Side-chain changes in an antibody Fv modelled against a calcium-binding protein

The surface covered by the binder lay on a calcium-binding protein and comprised several strands, the loops adjoining them and a little helix. It mixed nonpolar side chains with acidic and basic ones. All structures and binding effects described here were predicted by computation, and none was measured.

Target sequence: MAKSPQNKEAEYEKMLEEATVDCYGEEEEFLGVLCALEDNLKFPFDAIVLVRPVKIVGVDAKKSSLRAGIVMKARIDGCAKEQSAAVFMVDVADKGSENEKWLEWAKWWGRR

Starting Fv: VH: QVQLQQSGAELVRPGTSVKISCKASGYTSTDYVSGWVKQRPGHGLEWIGDIVSVSGATNYNEKFKGKATLTADTSSSTAYMQLSSLTSEDSAVYFCATLNDFELYWGQGTTLTVSS VL: DIQMTQSSSSFSVSLGDRTTITCKASEDIGNRLAWFQQKPGNAPRLLISGASNLYTGVPSRFSGSGSGKDYTLSITSLQTEDVATYYCQQYYQTSGTFGGGTKLEIK

Modelled complex:
Amino acid sequence: MAKSPQNKEAEYEKMLEEATVDCYGEEEEFLGVLCALEDNLKFPFDAIVLVRPVKIVGVDAKKSSLRAGIVMKARIDGCAKEQSAAVFMVDVADKGSENEKWLEWAKWWGRR
Amino acid sequence: QVQLQQSGAELVRPGTSVKISCKASGYTSTDYVSGWVKQRPGHGLEWIGDIVSVSGATNYNEKFKGKATLTADTSSSTAYMQLSSLTSEDSAVYFCATLNDFELYWGQGTTLTVSS
Amino acid sequence: DIQMTQSSSSFSVSLGDRTTITCKASEDIGNRLAWFQQKPGNAPRLLISGASNLYTGVPSRFSGSGSGKDYTLSITSLQTEDVATYYCQQYYQTSGTFGGGTKLEIK
């Protein structure tokens, strides 16, 4: 095992506490998480989705919801249309980056 | 709603070429990614490559470079895979798939038999 | 290319049982792993991406786990429609290598 899951869990819980200060209920918590992602991710960044290199260019706040989960905006080289990708499908290319930390945090939160 | 219809089964001789088609319907945009997978009887799946429909940009598994050529015709919403210099090892079922907003849809498969 | 090994090619299971299928990568793939289900005569069906993330519409009796090189697919309370062959795929490299498949059969 490369990393301790309990240490990562504790860090993620702290990040969640900070993102959801003064949030009450699931809907406010979701919005807090979404805002934390928008504030802390540095767009654009390179990622892989289903073996396809993409650039992640934003959070898709309109398509993100409690039922749908967190949805990201992605560009595939050669496509004119921005694509929508569920956060679970997005693998950040720059391993160890702050972007990876925040995206993995979002995935951890969505699994809860 | 979204459907992929592949061309019919092919029986061909070694050393020839074949072109398999994959027609998409039910999309509101021609801007999607089409991918291809090979499955030999008694074998697993092999990813061949993909193509962005509008730009024609391709990504190939290195194993299939020189064997497979991917093209797309946005006016007919059809992706194509040409397989060249056919041998018995090319006998397989070939599946197309499309990815739009990372929703994955599959064709029904095309059986290719290369026989002397 | 990264090789994906599914050590069991087939095994028999009883309805209602819990079943696990394993997949080993030749190098660390950082949870960039998908699981597919395929029934005879049909195209593959995506079950899980990112090692553990259930794809839309897939029953919750499916789950995935693992990290590094070692990954598992779990099916709790096996049902008749779960009889199929299961493939893992790495998407860490653009080669997109699949495992050899594991066929589940009913006892």

Residues are numbered sequentially along each chain, without an antibody numbering scheme. The prefixes H: and L: mark the binder's heavy and light chains, and unprefixed residues belong to the target. Each mutant was made from and compared with the parent, the best design at that point.

The first mutant was H:p.Asp31Ser + L:p.Ser52Thr. In CDR-H1, H:Asp31 lay against Cys79 and hydrogen-bonded to the backbone of Ala80 and Lys81, while L:Ser52 in CDR-L2 grazed Arg111. The pair was predicted to destabilize the complex and was dropped. No reliable binding geometry emerged. Serine may have been too small to cover the Cys79 loop, but neither change was tested alone.

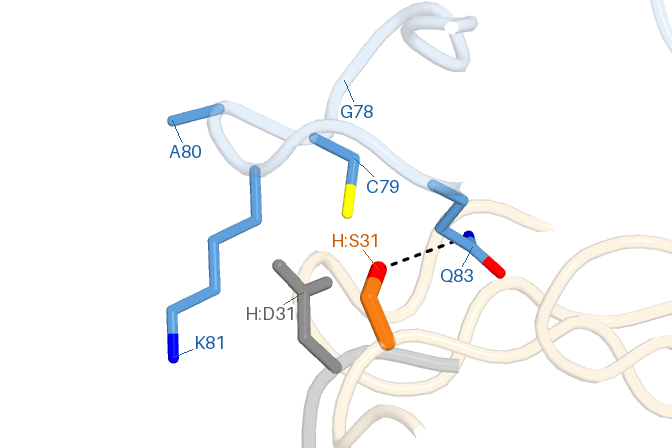
H:p.Asp31Ser beside target residues Gly78 to Lys81 and Gln83, with the old side chain gray, the new one orange and the target blue. Here and below, any dashes link polar atoms that lie close in one sampled model; only those that persist from model to model count as bonds in the text.

In H:p.Ala57Tyr + L:p.Ser49Gln, the CDR-H2 alanine had made no lasting contact, and the framework serine had only brushed Phe88 and Met89. Predicted stability was essentially unchanged, so the parent stayed. H:Tyr57 reached Asp77 and Gly78, L:Gln49 rested on Met89, and H:Ser55 gained a hydrogen bond to the Gly78 backbone. These added contacts brought no evident benefit.

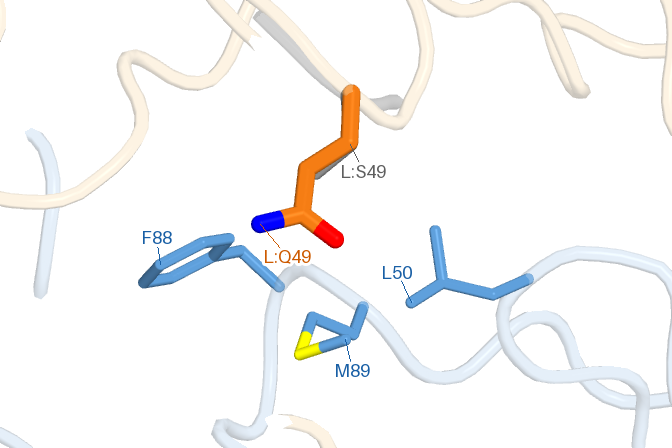
L:p.Ser49Gln with target residues Leu50, Phe88 and Met89.

H:p.Asn100Ile replaced a CDR-H3 residue in marginal contact with Lys81 and Gln83. It was predicted to be neutral and was not retained. The isoleucine merely skimmed Gln83, and neighbouring H:Asp101 lost its salt bridges to Lys63 and Lys81, suggesting that those ion pairs contributed little.

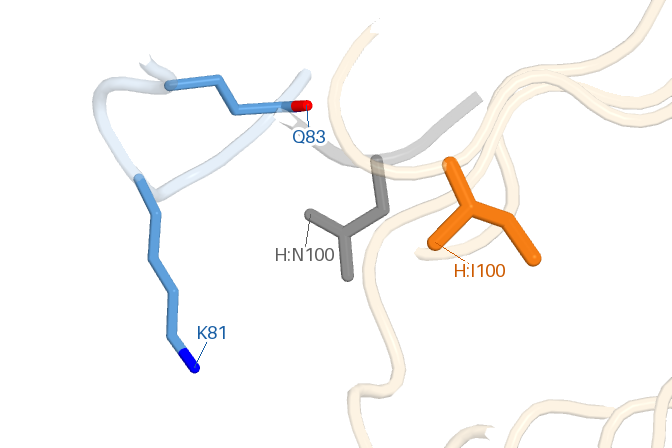
H:p.Asn100Ile with target residues Lys81 and Gln83.

H:p.Asp31Glu + L:p.Gly96Gln lengthened the acid bound to the Cys79 loop and replaced a CDR-L3 glycine that lightly touched Val51. The complex was predicted to be about as stable as before, and the parent was kept. H:Glu31 preserved the backbone hydrogen bonds and packed along Cys79, Ala80 and Lys81, whereas L:Gln96 found no steady partner. New light-chain contacts with Leu50 may have offset contacts lost by H:Asp101.

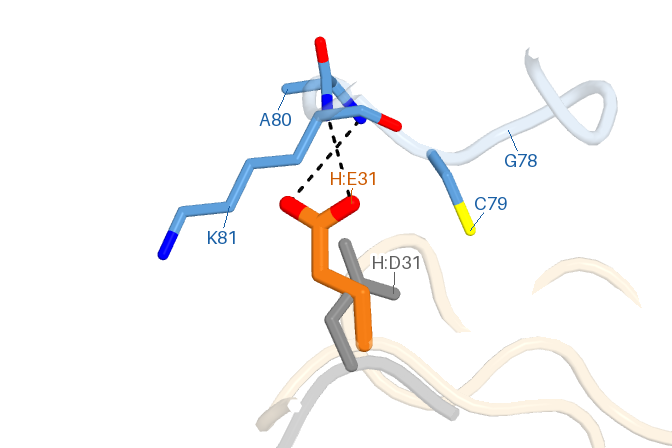
H:p.Asp31Glu with target residues Gly78, Cys79, Ala80 and Lys81.

Next came H:p.Asp50Trp + L:p.Gly50Val. H:Asp50 in CDR-H2 formed a salt bridge with Arg52, and L:Gly50 in CDR-L2 sat just within reach of Phe88. This combination was predicted to destabilize the complex severely and was discarded. The Fv could not be placed with confidence. Loss of the ion pair or added bulk at either site could have been responsible.

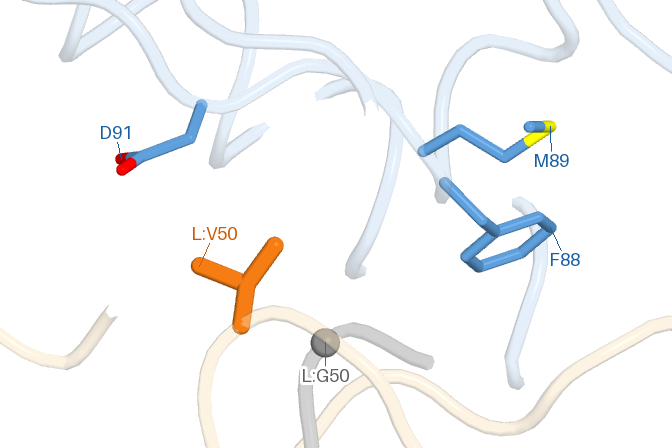
L:p.Gly50Val with target residues Phe88, Met89 and Asp91.

H:p.Asp50Leu altered only the partner of Arg52. The prediction was a plain destabilization, and the parent stood. Again the binding geometry was uncertain. Leucine is close to aspartate in size and branching, so the missing charge was the likeliest cause.

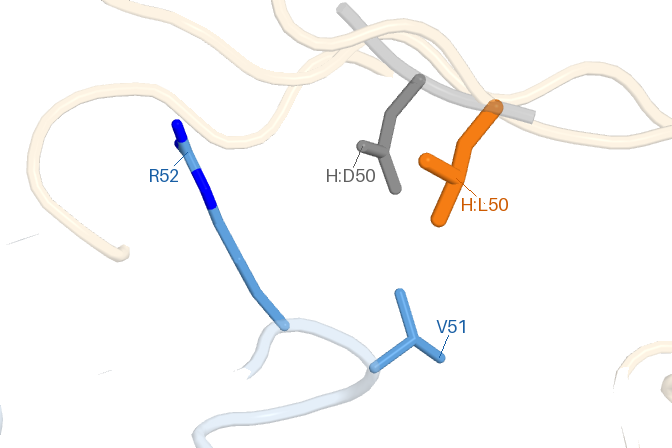
H:p.Asp50Leu with target residues Val51 and Arg52.

H:p.Asp50Pro put a ring in place of the same salt-bridging aspartate. It was predicted to destabilize the complex greatly and was rejected. No dependable placement was obtained. Like tryptophan and leucine, proline could not balance the charge of Arg52, and it may also have distorted the local backbone.

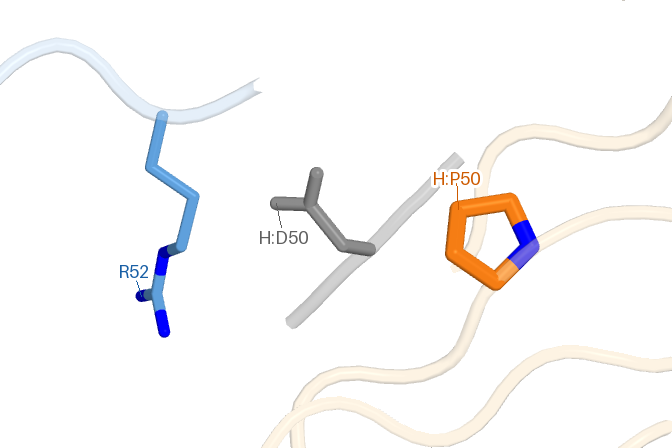
H:p.Asp50Pro with target residue Arg52.

H:p.Asp101Asn neutralized a CDR-H3 residue that paired with Lys63 and Lys81, lay against Ser84 and hydrogen-bonded to both Gln83 and Ser84. Little difference in stability was predicted, and the aspartate was kept. Asparagine retained only the bond from its own backbone to Gln83. Salt bridges to flexible lysines often yield little net energy when exposed to water, which may explain the contrast with H:Asp50.

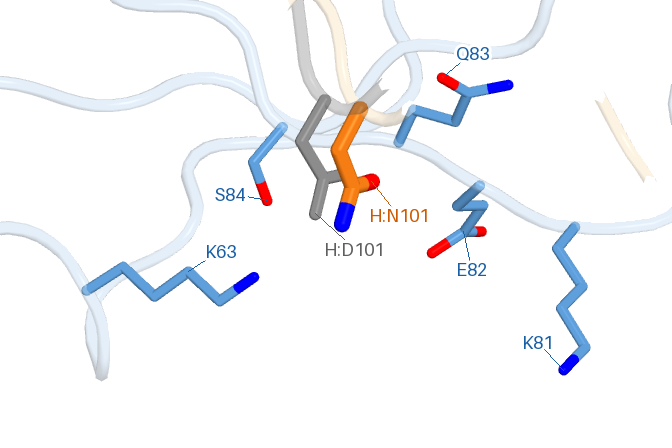
H:p.Asp101Asn with target residues Lys63 and Lys81 to Ser84.

In CDR-L2, L:p.Asn53Glu replaced a side chain that leaned on Phe88 and hydrogen-bonded to its backbone. The mutant was predicted to match the parent and was not taken further. Glutamate still touched Phe88 but exchanged the hydrogen bond for a salt bridge with Arg111, apparently an even trade.

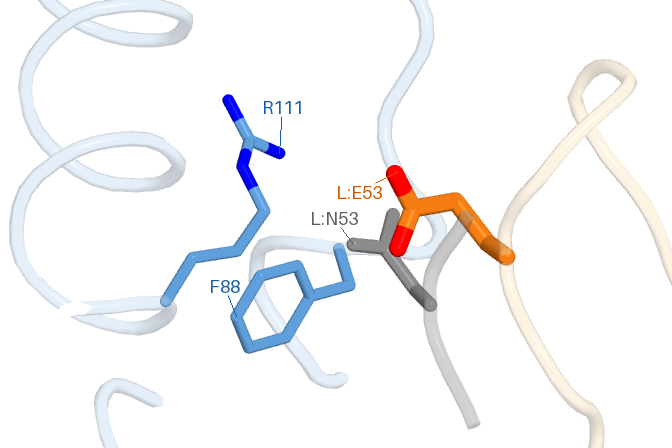
L:p.Asn53Glu with target residues Phe88 and Arg111.

H:p.Ala57Gln + H:p.Asn59Gln changed two CDR-H2 residues, the first without a steady contact and the second at the fringe of Arg52. Together they were predicted to stabilize the complex, and this mutant became the parent. H:Gln59 hydrogen-bonded to the Val51 backbone, H:Gln57 made glancing contact with Arg52, Asp77 and Gly78, and L:Tyr91 now packed on Leu50. The longer reach of H:Gln59 was a plausible cause, although neither change was isolated.

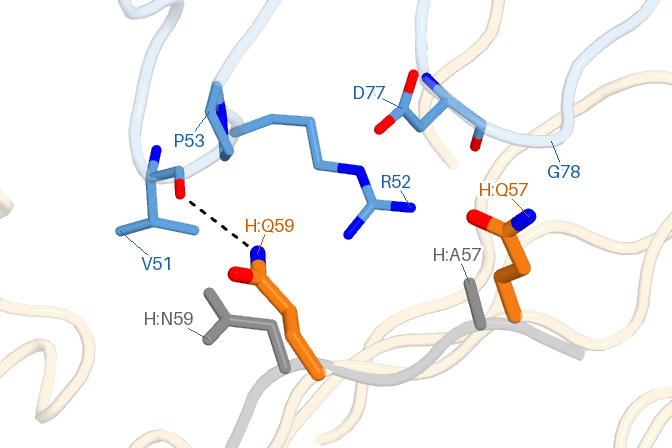
H:p.Ala57Gln + H:p.Asn59Gln with target residues Val51 to Pro53, Asp77 and Gly78.

L:p.Gly30Met added a side chain in CDR-L1, where glycine had scarcely contacted Lys95. No appreciable effect was predicted, and the glycine remained. Methionine lay against Lys95, but covering a mobile loop lysine from this position probably buried little surface.

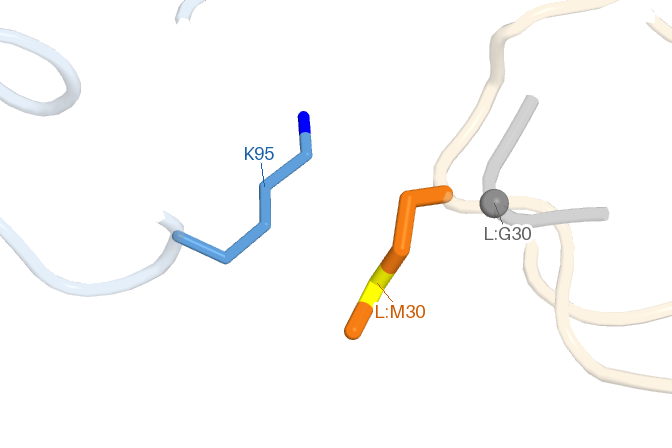
L:p.Gly30Met with target residue Lys95.

L:p.Arg32Met also fell in CDR-L1. In the current parent, the arginine packed against Ile48 and Asp91, hydrogen-bonded to the Val92 backbone and sat near the like charge of Lys95. The change was predicted to stabilize the complex strongly and was carried forward. Methionine kept the packing on Ile48 and Asp91 and extended it to Lys95. The L:Gly30 backbone gained a hydrogen bond to Lys95, and L:Asn53 gained one to Arg111, although CDR-H3 lost some packing. Removing the repulsion while keeping a long, flexible side chain probably let this loop settle against the target.

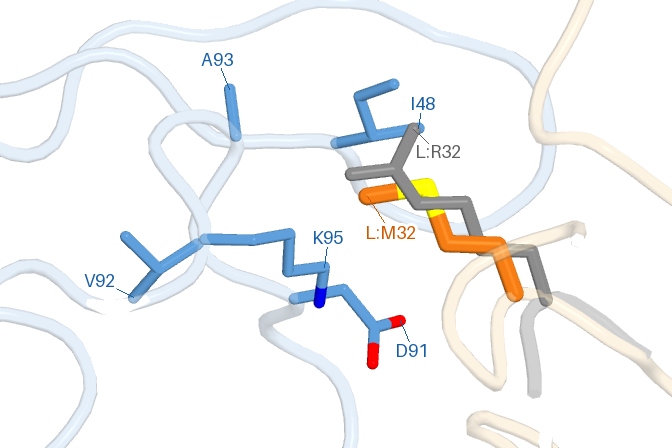
L:p.Arg32Met with target residues Ile48, Asp91 to Ala93 and Lys95.

H:p.Asp101Asn + L:p.Gly50Ser was made on this new parent, where H:Asp101 hydrogen-bonded to Gln83 and Ser84 and L:Gly50 grazed Asp91. A large destabilization was predicted, and both changes were abandoned. L:Ser50 hydrogen-bonded to Asp91, H:Asn101 kept only the Gln83 bond, and H:Asp31 lost its bond to Ala80. These shifts hardly accounted for so large an effect. Because H:Asn101 had been tolerated in an earlier parent, suspicion fell on the serine, perhaps through crowding, though this remained unproven.

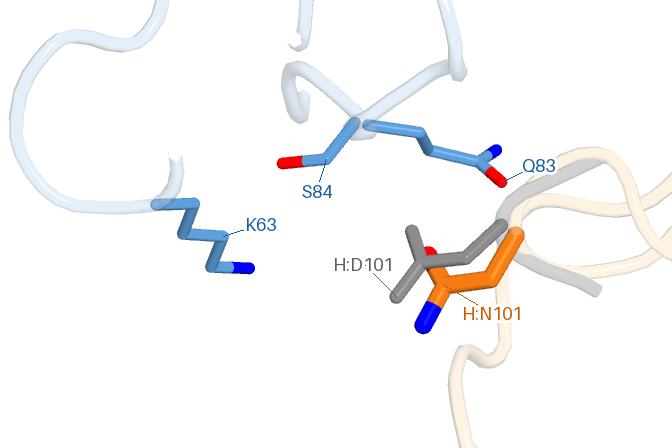
H:p.Asp101Asn with target residues Lys63, Gln83 and Ser84.

H:p.Asp31Val revisited the CDR-H1 aspartate, which by then packed on Cys79 and Lys81, bonded to the backbone of Ala80 and Lys81, and used its own backbone to bond to Gln83. Valine was predicted to stabilize the complex, and the mutant became the parent. It gave up the side-chain hydrogen bonds but kept the Gln83 bond and packed on Cys79, Lys81 and Gln83. Elsewhere, H:Val33 met Arg52, H:Val52 met Ile76 and H:Leu104 met Leu50, while H:Asp101 lost its hydrogen bonds. Packing thus seemed to matter more here than charge, consistent with the tolerated glutamate and the poorer mutant containing the smaller serine.

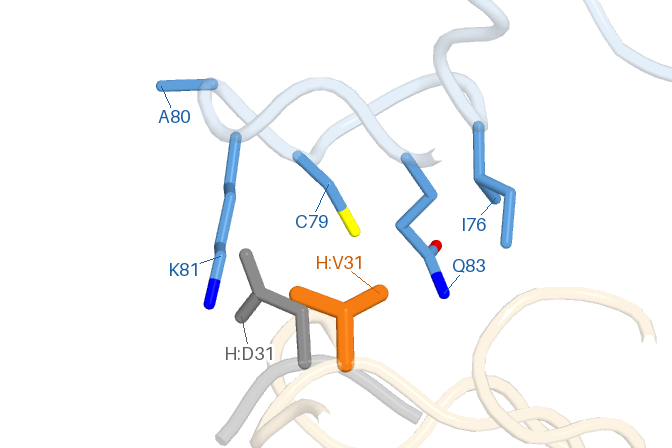
H:p.Asp31Val with target residues Ile76, Cys79 to Lys81 and Gln83.

H:p.Phe102Asp exchanged the CDR-H3 ring that nestled among Val49, Val54, Ala74, Ile76, Gln83 and Ala85. It was predicted to destabilize the complex markedly, so phenylalanine stayed. The aspartate touched Ala85 and Met89 and hydrogen-bonded to the Ala86 backbone, but left the valines, Ala74 and Ile76 without its cover. A small charged group presumably could not make up for vacating this largely nonpolar pocket.

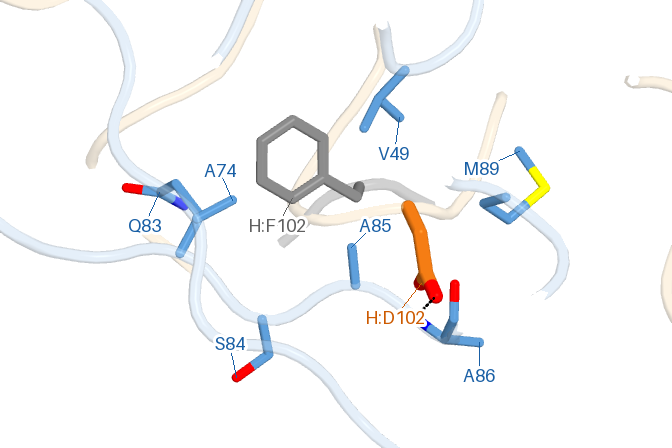
H:p.Phe102Asp with target residues Val49, Ala74, Gln83 to Ala86 and Met89.

H:p.Thr30Asp + H:p.Gln57Thr changed a CDR-H1 threonine that brushed Lys81 and the CDR-H2 glutamine at the edge of Arg52, Asp77 and Gly78. Stability was predicted to remain much the same, and the parent was retained. H:Asp30 formed no salt bridge with Lys81, and H:Thr57 remained peripheral. This supported the idea that H:Gln59 had been the more useful of the paired glutamines.

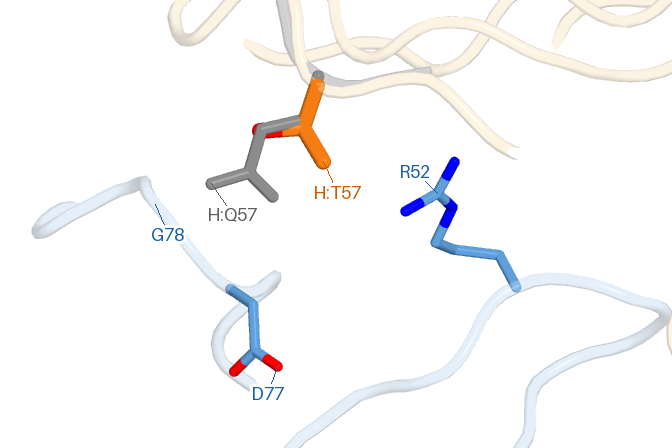
H:p.Gln57Thr with target residues Arg52, Asp77 and Gly78.

The best design overall was H:p.Asp31Val + H:p.Ala57Gln + H:p.Asn59Gln + L:p.Arg32Met. It was predicted to form a far more stable complex than the starting Fv, and its interface was modelled with confidence.

Final Fv: VH: QVQLQQSGAELVRPGTSVKISCKASGYTSTVYVSGWVKQRPGHGLEWIGDIVSVSGQTQYNEKFKGKATLTADTSSSTAYMQLSSLTSEDSAVYFCATLNDFELYWGQGTTLTVSS VL: DIQMTQSSSSFSVSLGDRTTITCKASEDIGNMLAWFQQKPGNAPRLLISGASNLYTGVPSRFSGSGSGKDYTLSITSLQTEDVATYYCQQYYQTSGTFGGGTKLEIK

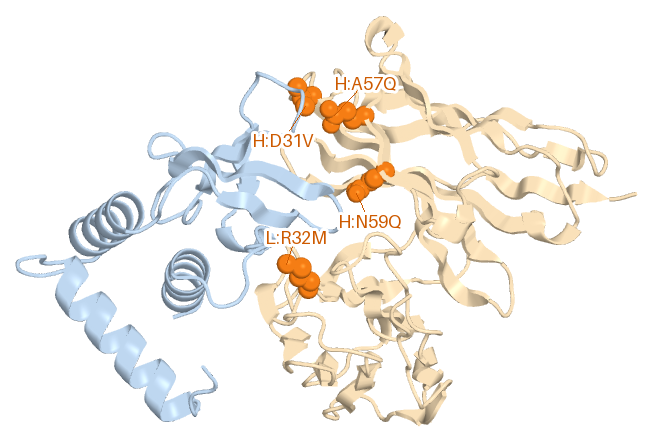
The whole final complex, with the target pale blue, the binder pale orange and side chains that differ from the start as orange spheres.

For this target, the predictions favored a large nonpolar side chain, phenylalanine, at H:102 in the pocket around Val49, Val54 and Ile76, and an aspartate at H:50 opposite Arg52. They also favored a long, uncharged residue at L:32 across Ile48, Asp91 and Lys95, a compact nonpolar one at H:31 against the Cys79 loop, and probably a glutamine at H:59 to reach the Val51 backbone. L:Tyr91 covered Ile48, Leu50, Val51 and Asp91 in the final model but was never varied. Extra contacts from H:57 or L:30 and the lysine salt bridges of H:101 appeared to offer little. The predictions argued against an acid in the H:102 pocket, loss of the acid at H:50, a positive charge at L:32 beside Lys95 and, less certainly, replacing the glycine at L:50.